The target is bacterial shikimate kinase.

Target sequence: MSRVLITGMSGTGKSTALEKLGERGYRVVDTDSEKWSHWVFLPDGSTDWVWREEAIIKLLTEHQQGTLFVAGCKSNQGKFYNLFDHVVLLSAPASVILPRIASRENNTYGKSPEERDCILRNLAEIEPLLRVTATTEIDASAPIDEVVRQLENLAKHYRRVY

Starting nanobody, numbered sequentially along the chain: QVQLQESGGGLVQPGGSLRLSCAASGFTFSFYPMSWVRQAPGEGREWVSAIMSENGKKYYADSVKGRFTIARDNVKNTLYLLMDSLKSDDTAVYYCARPGSRGRGGRSRLIWGQGTQVTVSS

In silico complex, binder last:
Amino acid sequence: MSRVLITGMSGTGKSTALEKLGERGYRVVDTDSEKWSHWVFLPDGSTDWVWREEAIIKLLTEHQQGTLFVAGCKSNQGKFYNLFDHVVLLSAPASVILPRIASRENNTYGKSPEERDCILRNLAEIEPLLRVTATTEIDASAPIDEVVRQLENLAKHYRRVY
Amino acid sequence: QVQLQESGGGLVQPGGSLRLSCAASGFTFSFYPMSWVRQAPGEGREWVSAIMSENGKKYYADSVKGRFTIARDNVKNTLYLLMDSLKSDDTAVYYCARPGSRGRGGRSRLIWGQGTQVTVSS
Repeated sequence: MSRVLITGMSGTGKSTALEKLGERGYRVVDTDSEKWSHWVFLPDGSTDWVWREEAIIKLLTEHQQGTLFVAGCKSNQGKFYNLFDHVVLLSAPASVILPRIASRENNTYGKSPEERDCILRNLAEIEPLLRVTATTEIDASAPIDEVVRQLENLAKHYRRVY
Repeated sequence: QVQLQESGGGLVQPGGSLRLSCAASGFTFSFYPMSWVRQAPGEGREWVSAIMSENGKKYYADSVKGRFTIARDNVKNTLYLLMDSLKSDDTAVYYCARPGSRGRGGRSRLIWGQGTQVTVSS
């Protein structure tokens, strides 16, 4: 069976895809919570929201049966790529991401001008880095059920031989 | 909308004390680390102190360690900076700040308040 990381910028639908996979009976973990992530203080006086590394190692090494989908996009996640069978980038342009963030009813992150600026800069600076290290990229502008279908197919290790 | 409103600045003699306050609204205050940053005339912004959200751990720049105390009240959504033994070098506009991003970011860009002036003059 497999361990799949679903990564990508805010607004690409990681949480929604994960929720639908959970409804289909897969084991799912959303790492954007205090159980899996925490704020760290950096020497230059800044802070970062990163994976709790011991918790993530335990999750991945103790998974024994079935498919595990993990959603997250954290600066320290690359340390754990060798523990995943697939690292999937959900990607979408700003023209798709910004309307999605603006219309979210239960999450106010990204609605202020400052937060929108952070999202746009992170999209430009970070998504290319994620693309270089991902094993698969899925177009997140597609309908969510199509994204979920592609994630399911990937987890089966389906391959075509020409 | 995220809002941060600093107050409590003023004119004080060297060796004096001030307490700065920052009223926060438009976000869940208890989820975010908070910080104080200052800017002296003609200089860039300098980080002063931070307090973490999860464990309340406090950090201080070397220039203020032992003289300044950061605190937060998650019920009142208020950040504080108690400044003792003030020096002329502490003269600056003081800003309350929180991280601008919680998702992906190696370095968070800060969201700032309007600032409050602290002047230490003999």

All structures and binding outcomes here are computed predictions, untested by experiment.

## Design 1: M52->W and Y59->T

Q: Is the M52->W, Y59->T variant worth making for tighter binding?

A: No, it is predicted to bind far worse. In the starting binder's CDR2, M52 lies against target W39, V40, F41 and T47, and Y59 also meets F41. The variant cannot be placed reliably on the target, and neither edit can be blamed alone.

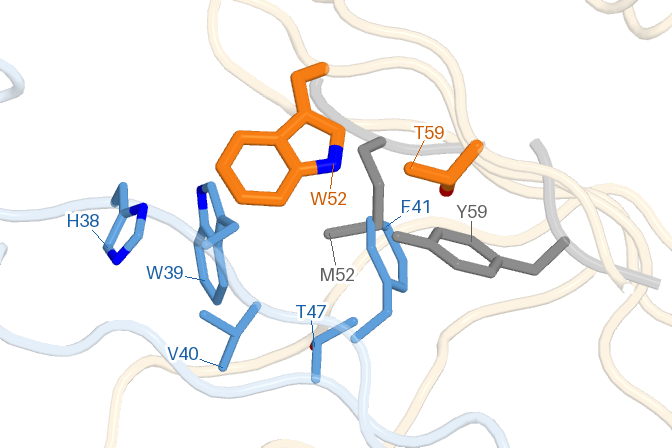
M52->W and Y59->T near target W39 and F41, with old side chains gray, new ones orange and target residues blue. These views use one predicted model apiece and draw its polar contacts as dashes; a bond that most other predictions lack is treated as absent in the text.

## Design 2: G100->E and S108->M

Q: Should the CDR3 pair G100->E and S108->M be avoided?

A: Yes, predicted binding drops. Where glycine made only glancing contact, E100 meets target C118 and forms a salt bridge with R121. M108 brushes target T47, D48 and W49, whereas serine had no steady partner. These added contacts do not explain the decline.

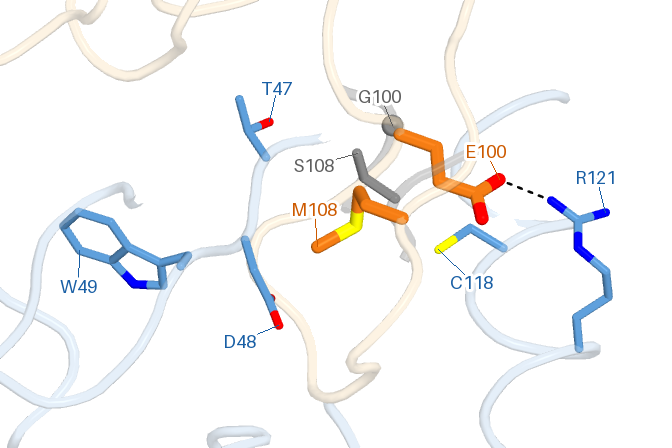
G100->E and S108->M with target D48, W49, C118 and R121.

## Design 3: P33->I

Q: Is P33->I expected to raise or lower affinity?

A: It is expected to lower it sharply. P33 in CDR1 rests against target W39 and T47, and with isoleucine no dependable binding mode emerges. Proline's compact ring may both fit this surface and hold the loop in shape.

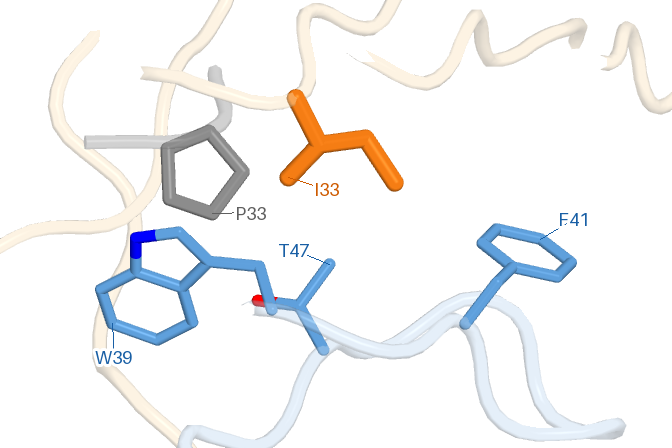
P33->I beside target W39, F41 and T47.

## Design 4: A50->L and S108->Y

Q: Are A50->L and S108->Y predicted to strengthen or weaken binding?

A: Neither; predicted binding stays about the same. In CDR2, L50 keeps alanine's contact with target F41 and reaches T47, but binder M52 loses both, which looks like an even trade. Y108, like serine, finds no lasting partner. The start remains the running best.

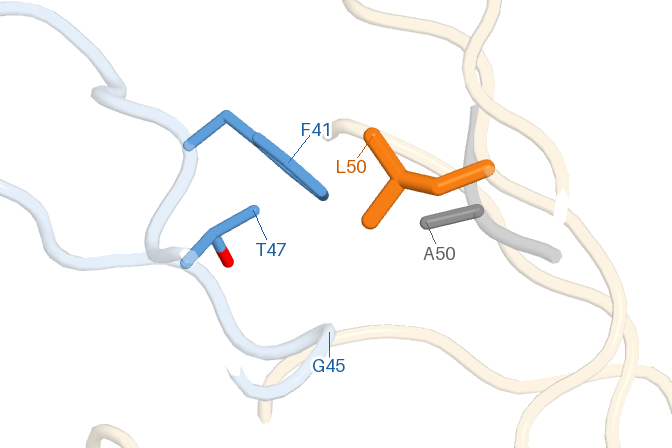
A50->L with target F41, G45 and T47.

## Design 5: Y59->I

Q: Should I worry about what Y59->I does to binding?

A: Yes, binding is predicted to worsen. I59 still meets target F41 and adds G45, and binder K57 also reaches F41. However, binder W47 loses target F41, and binder M52 loses target T47. The aromatic ring may organize this cluster better than a branched side chain.

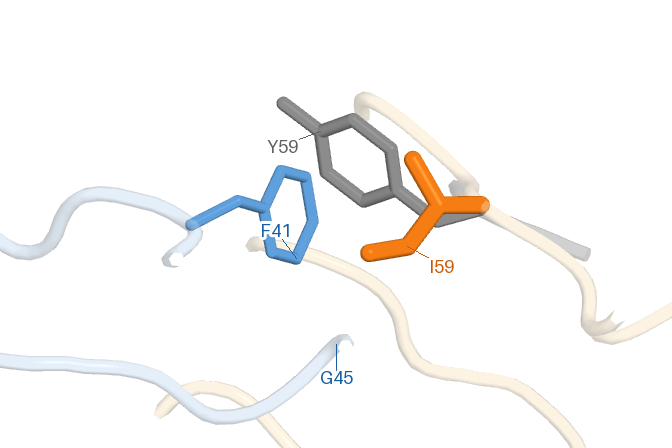
Y59->I beside target F41 and G45.

## Design 6: G103->S

Q: Is G103->S worth synthesizing if I want tighter binding?

A: Probably not; modelled binding looks unchanged. In CDR3, glycine skims target W49, C73 and K74, while serine merely grazes S10. Neither engages the surface firmly, and the edit is not kept.

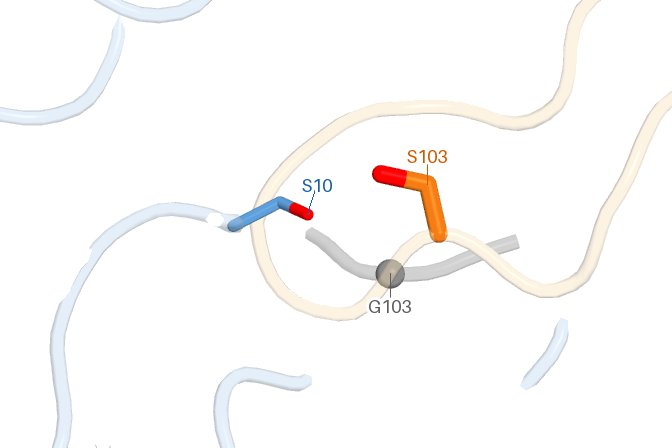
G103->S near target S10.

## Design 7: G103->E and G106->N

Q: Should G103->E with G106->N be avoided?

A: No, the pair greatly boosts predicted binding. Both CDR3 glycines had only faint contacts. Now E103 rests on target Y109, N106 hydrogen-bonds to target Y109 and N122, and binder E54 gains a hydrogen bond to target H38. Replacing flexible glycines may also steady the loop. Both edits carry forward in the new running best.

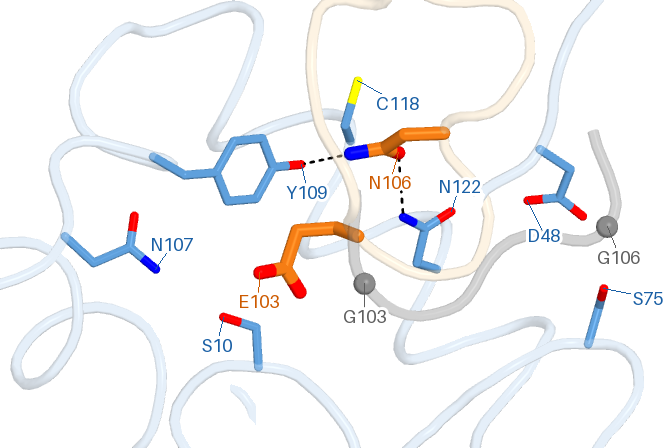
G103->E and G106->N with target Y109, C118 and N122.

## Design 8: S101->M and R104->E

Q: Are S101->M and R104->E expected to enhance or reduce affinity?

A: They are expected to reduce it greatly. In CDR3, M101 touches target Y109 as serine did. R104 lay along target C73, K74, S75 and I126, hydrogen-bonding to K74's backbone and, through its own backbone, to N122. The shorter, acidic E104 hardly reaches this patch, and binder N106 loses its hydrogen bonds. That points to position 104, although the edit is not isolated.

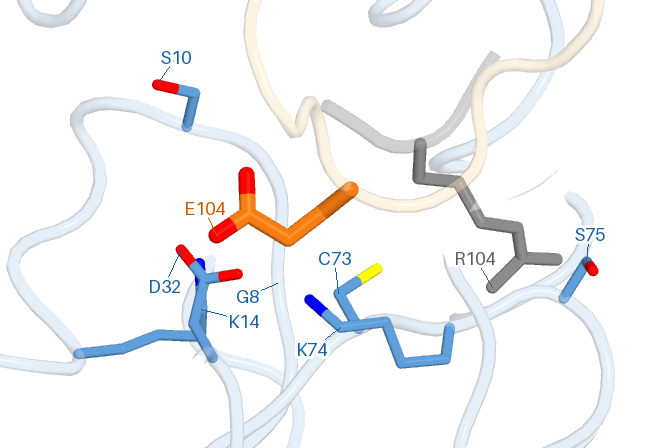
R104->E near target S10, C73, K74 and S75.

## Design 9: N106->G

Q: Does N106->G strengthen or weaken predicted binding?

A: It is predicted to weaken it. Restoring glycine removes the hydrogen bonds to target Y109 and N122, and binder E54 loses target H38. Since binder E103 stays, this shows that position 106 contributes to the earlier gain.

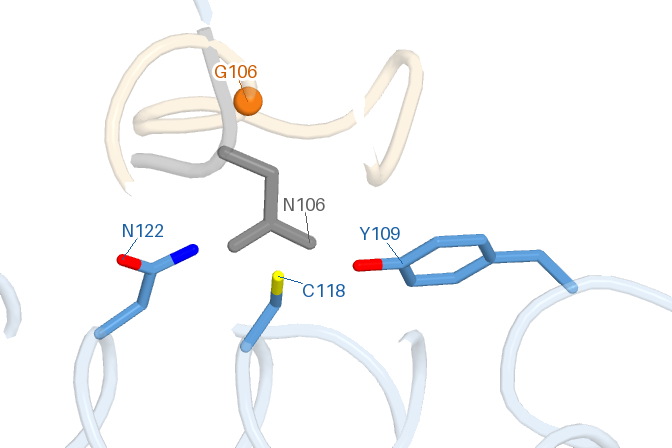
N106->G with target Y109, C118 and N122.

## Design 10: F31->H and R104->K

Q: Are F31->H and R104->K cause for concern?

A: Yes, binding is predicted to worsen. In CDR1, H31 keeps the backbone hydrogen bond to target W39 but loses phenylalanine's contact with E34. K104 covers arginine's patch without the hydrogen bonds to target K74 and N122, and binder R107 loses its salt bridge to target D44. Positive charge alone may not suffice at 104, though either edit could be responsible.

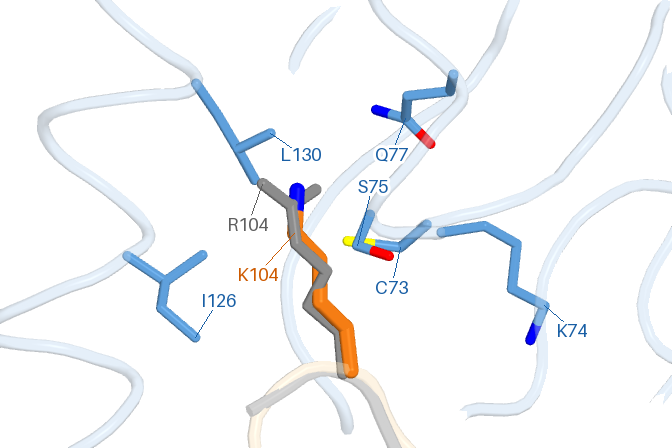
R104->K beside target C73, K74, S75 and I126.

## Design 11: Y59->F and N106->G

Q: For tighter binding, is Y59->F with N106->G worth making?

A: No, it is predicted to bind far worse. F59 still meets target F41, while G106 gives up the hydrogen bonds to target Y109 and N122. The drop exceeds that of N106->G alone, suggesting that the binder's Y59 hydroxyl matters, although its contacts do not show why.

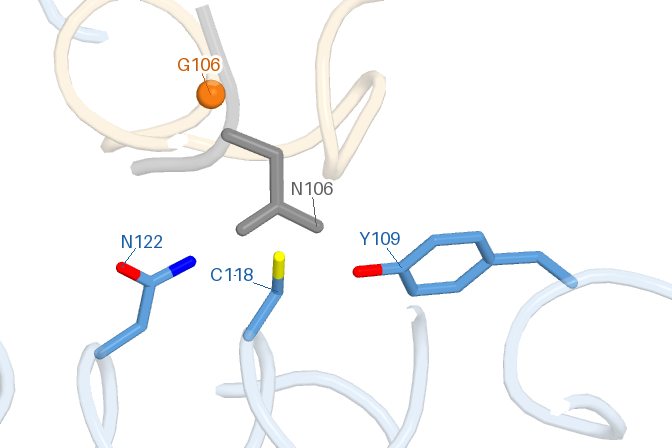
N106->G near target Y109, C118 and N122.

## Design 12: N106->S

Q: Should N106->S be avoided?

A: Not necessarily; it is predicted to be neutral. Serine only brushes target Y109 and C118, losing asparagine's hydrogen bonds, so those bonds appear dispensable. Since glycine fares worse, the benefit may come from having a side chain that restrains the loop. The running best keeps N106.

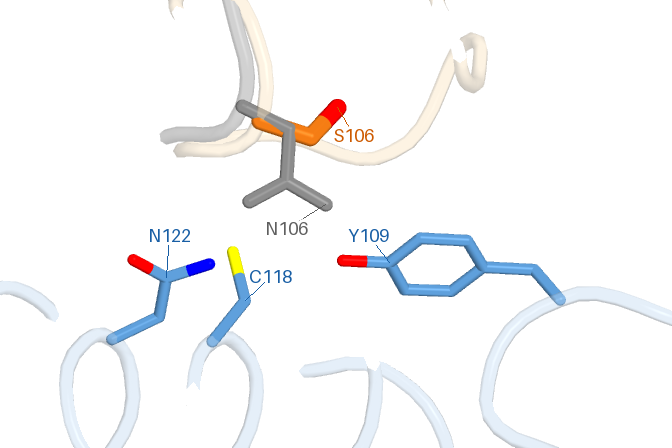
N106->S with target Y109, C118 and N122.

## Design 13: S108->L

Q: Is S108->L expected to enhance or reduce affinity?

A: It is expected to enhance it. Serine had no stable contact, and leucine only grazes target D44 and S46, but neighboring binder R107 gains a hydrogen bond to S46. Leucine may act indirectly by positioning this stretch of CDR3. Binder E54 loses its bond to target H38, which is evidently not essential. L108 joins the running best.

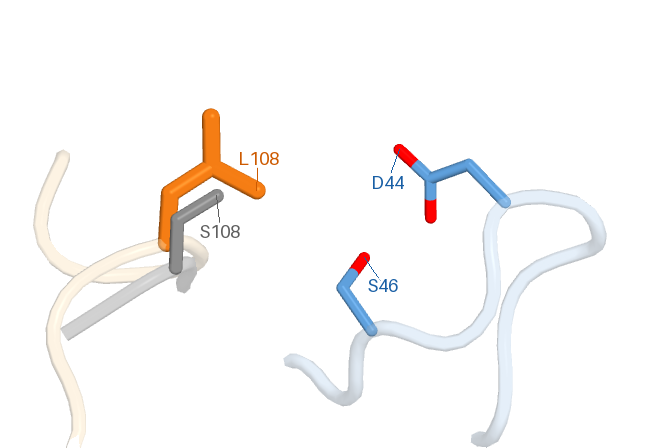
S108->L near target D44 and S46.

## Design 14: R102->P

Q: Is R102->P predicted to strengthen or weaken binding?

A: It is predicted to weaken it. In CDR3, proline keeps arginine's contacts with target W39 and W49 but cannot replace its salt bridge to E34. Binder E103 also loses target Y109, and binder R104 loses its hydrogen bonds, suggesting that proline distorts the loop.

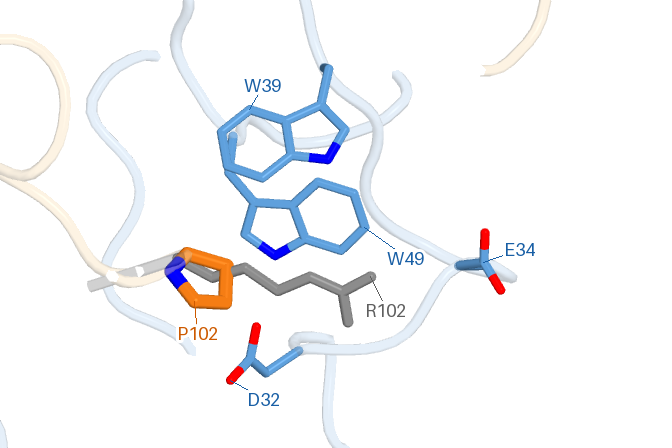
R102->P with target E34, W39 and W49.

## Design 15: G100->I

Q: Should I worry about what G100->I does to binding?

A: No, predicted binding improves. Glycine had no steady partner, whereas isoleucine settles against E114 and E115 on a target helix, and binder N106 gains contact with target C118. Glutamates have nonpolar stems that plausibly suit isoleucine. The running best takes on I100.

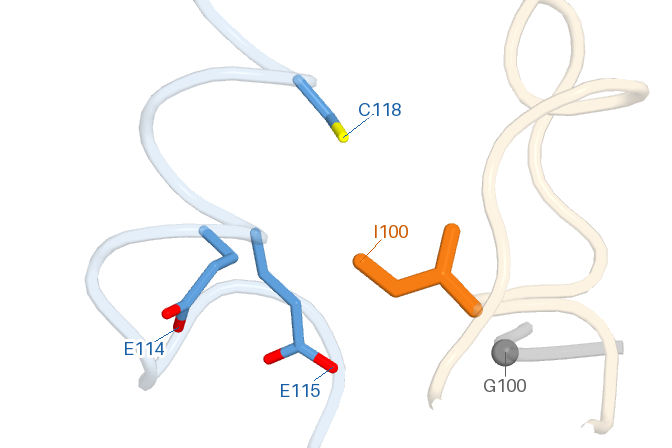
G100->I beside target E114, E115 and C118.

## Design 16: M52->Y

Q: Is M52->Y worth synthesizing for tighter binding?

A: No, it is predicted to bind far worse. Methionine spans target W39, V40, F41 and T47, while tyrosine retains only F41. A flexible chain seems to follow these strands better than a bulky ring, consistent with the tryptophan in design 1.

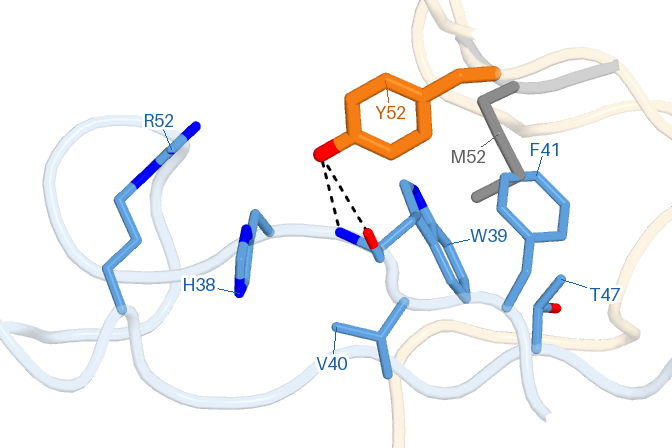
M52->Y with target W39, V40, F41 and T47.

## Design 17: P99->Y

Q: Is P99->Y an edit to avoid?

A: Yes, predicted binding falls steeply. P99 in CDR3 rests on target W39, but tyrosine meets target I126 and L129 in a shifted pose. Binder W47, M52 and I100 lose target G45, T47 and E114, respectively. The larger ring probably cannot fit the original arrangement.

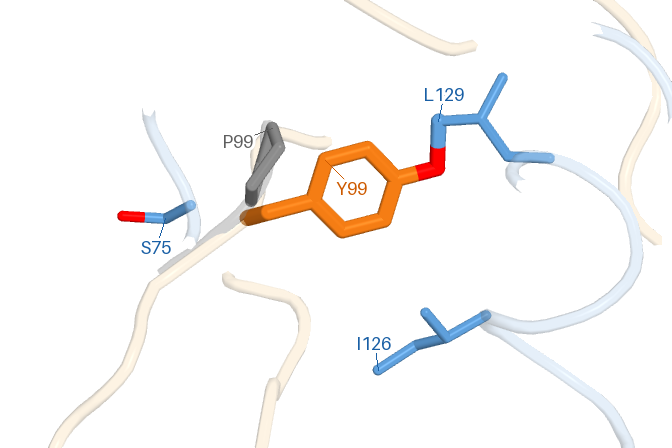
P99->Y near target I126 and L129, with the old binder laid onto the new pose.

## Design 18: R104->K and R107->S

Q: Are R104->K and R107->S expected to raise or lower affinity?

A: They are expected to lower it greatly. The binder shifts, and K104 leaves the patch around target K74 for E34, W39 and W49. Also in CDR3, R107 lay against target L42, S46 and D48 and formed a salt bridge with D44; serine holds none of these. Both arginines may anchor the loop, but their effects cannot be separated here.

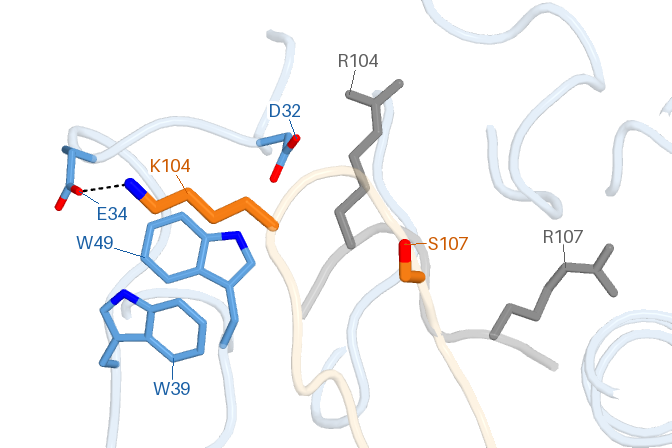
R104->K and R107->S with target E34, W39 and W49, the old binder laid onto the new pose.

## The best design and what the target wants

Design 15 is the best overall, with far better predicted binding than the start. It carries G100->I, G103->E, G106->N and S108->L.

Final sequence: QVQLQESGGGLVQPGGSLRLSCAASGFTFSFYPMSWVRQAPGEGREWVSAIMSENGKKYYADSVKGRFTIARDNVKNTLYLLMDSLKSDDTAVYYCARPISRERGNRLRLIWGQGTQVTVSS

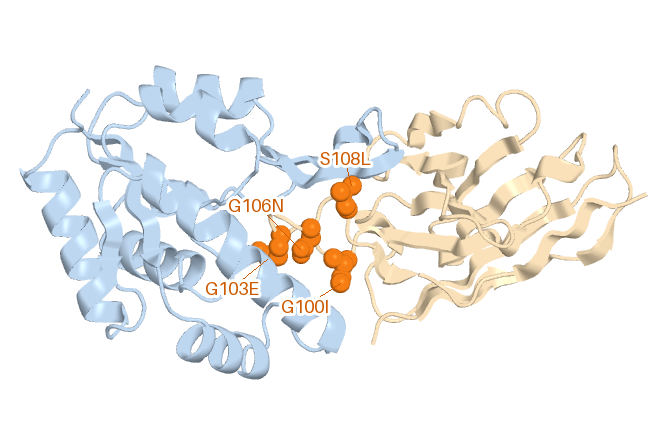
The final complex, with the target pale blue, the binder pale orange and side chains that differ from the start as orange spheres.

Around target W39, F41 and T47, the predictions favor a close, largely nonpolar fit: binder prolines at 33 and 99, flexible methionine at 52 and tyrosine at 59, alongside framework W47.

In CDR3, they favor keeping arginine at 102 for target E34, at 104 for the C73 to S75 loop, and at 107 for D44, though the evidence for 104 and 107 comes from paired edits. They also favor isoleucine at 100, leucine at 108, and glutamate at 103 together with a small polar residue, asparagine or serine, at 106.

The predictions argue against bulky aromatics at binder positions 52 and 99, isoleucine at 33 or 59, proline at 102 and glycine at 106. An added contact does not guarantee better predicted binding, so judge each edit also by whether its neighbors keep their hold on the target.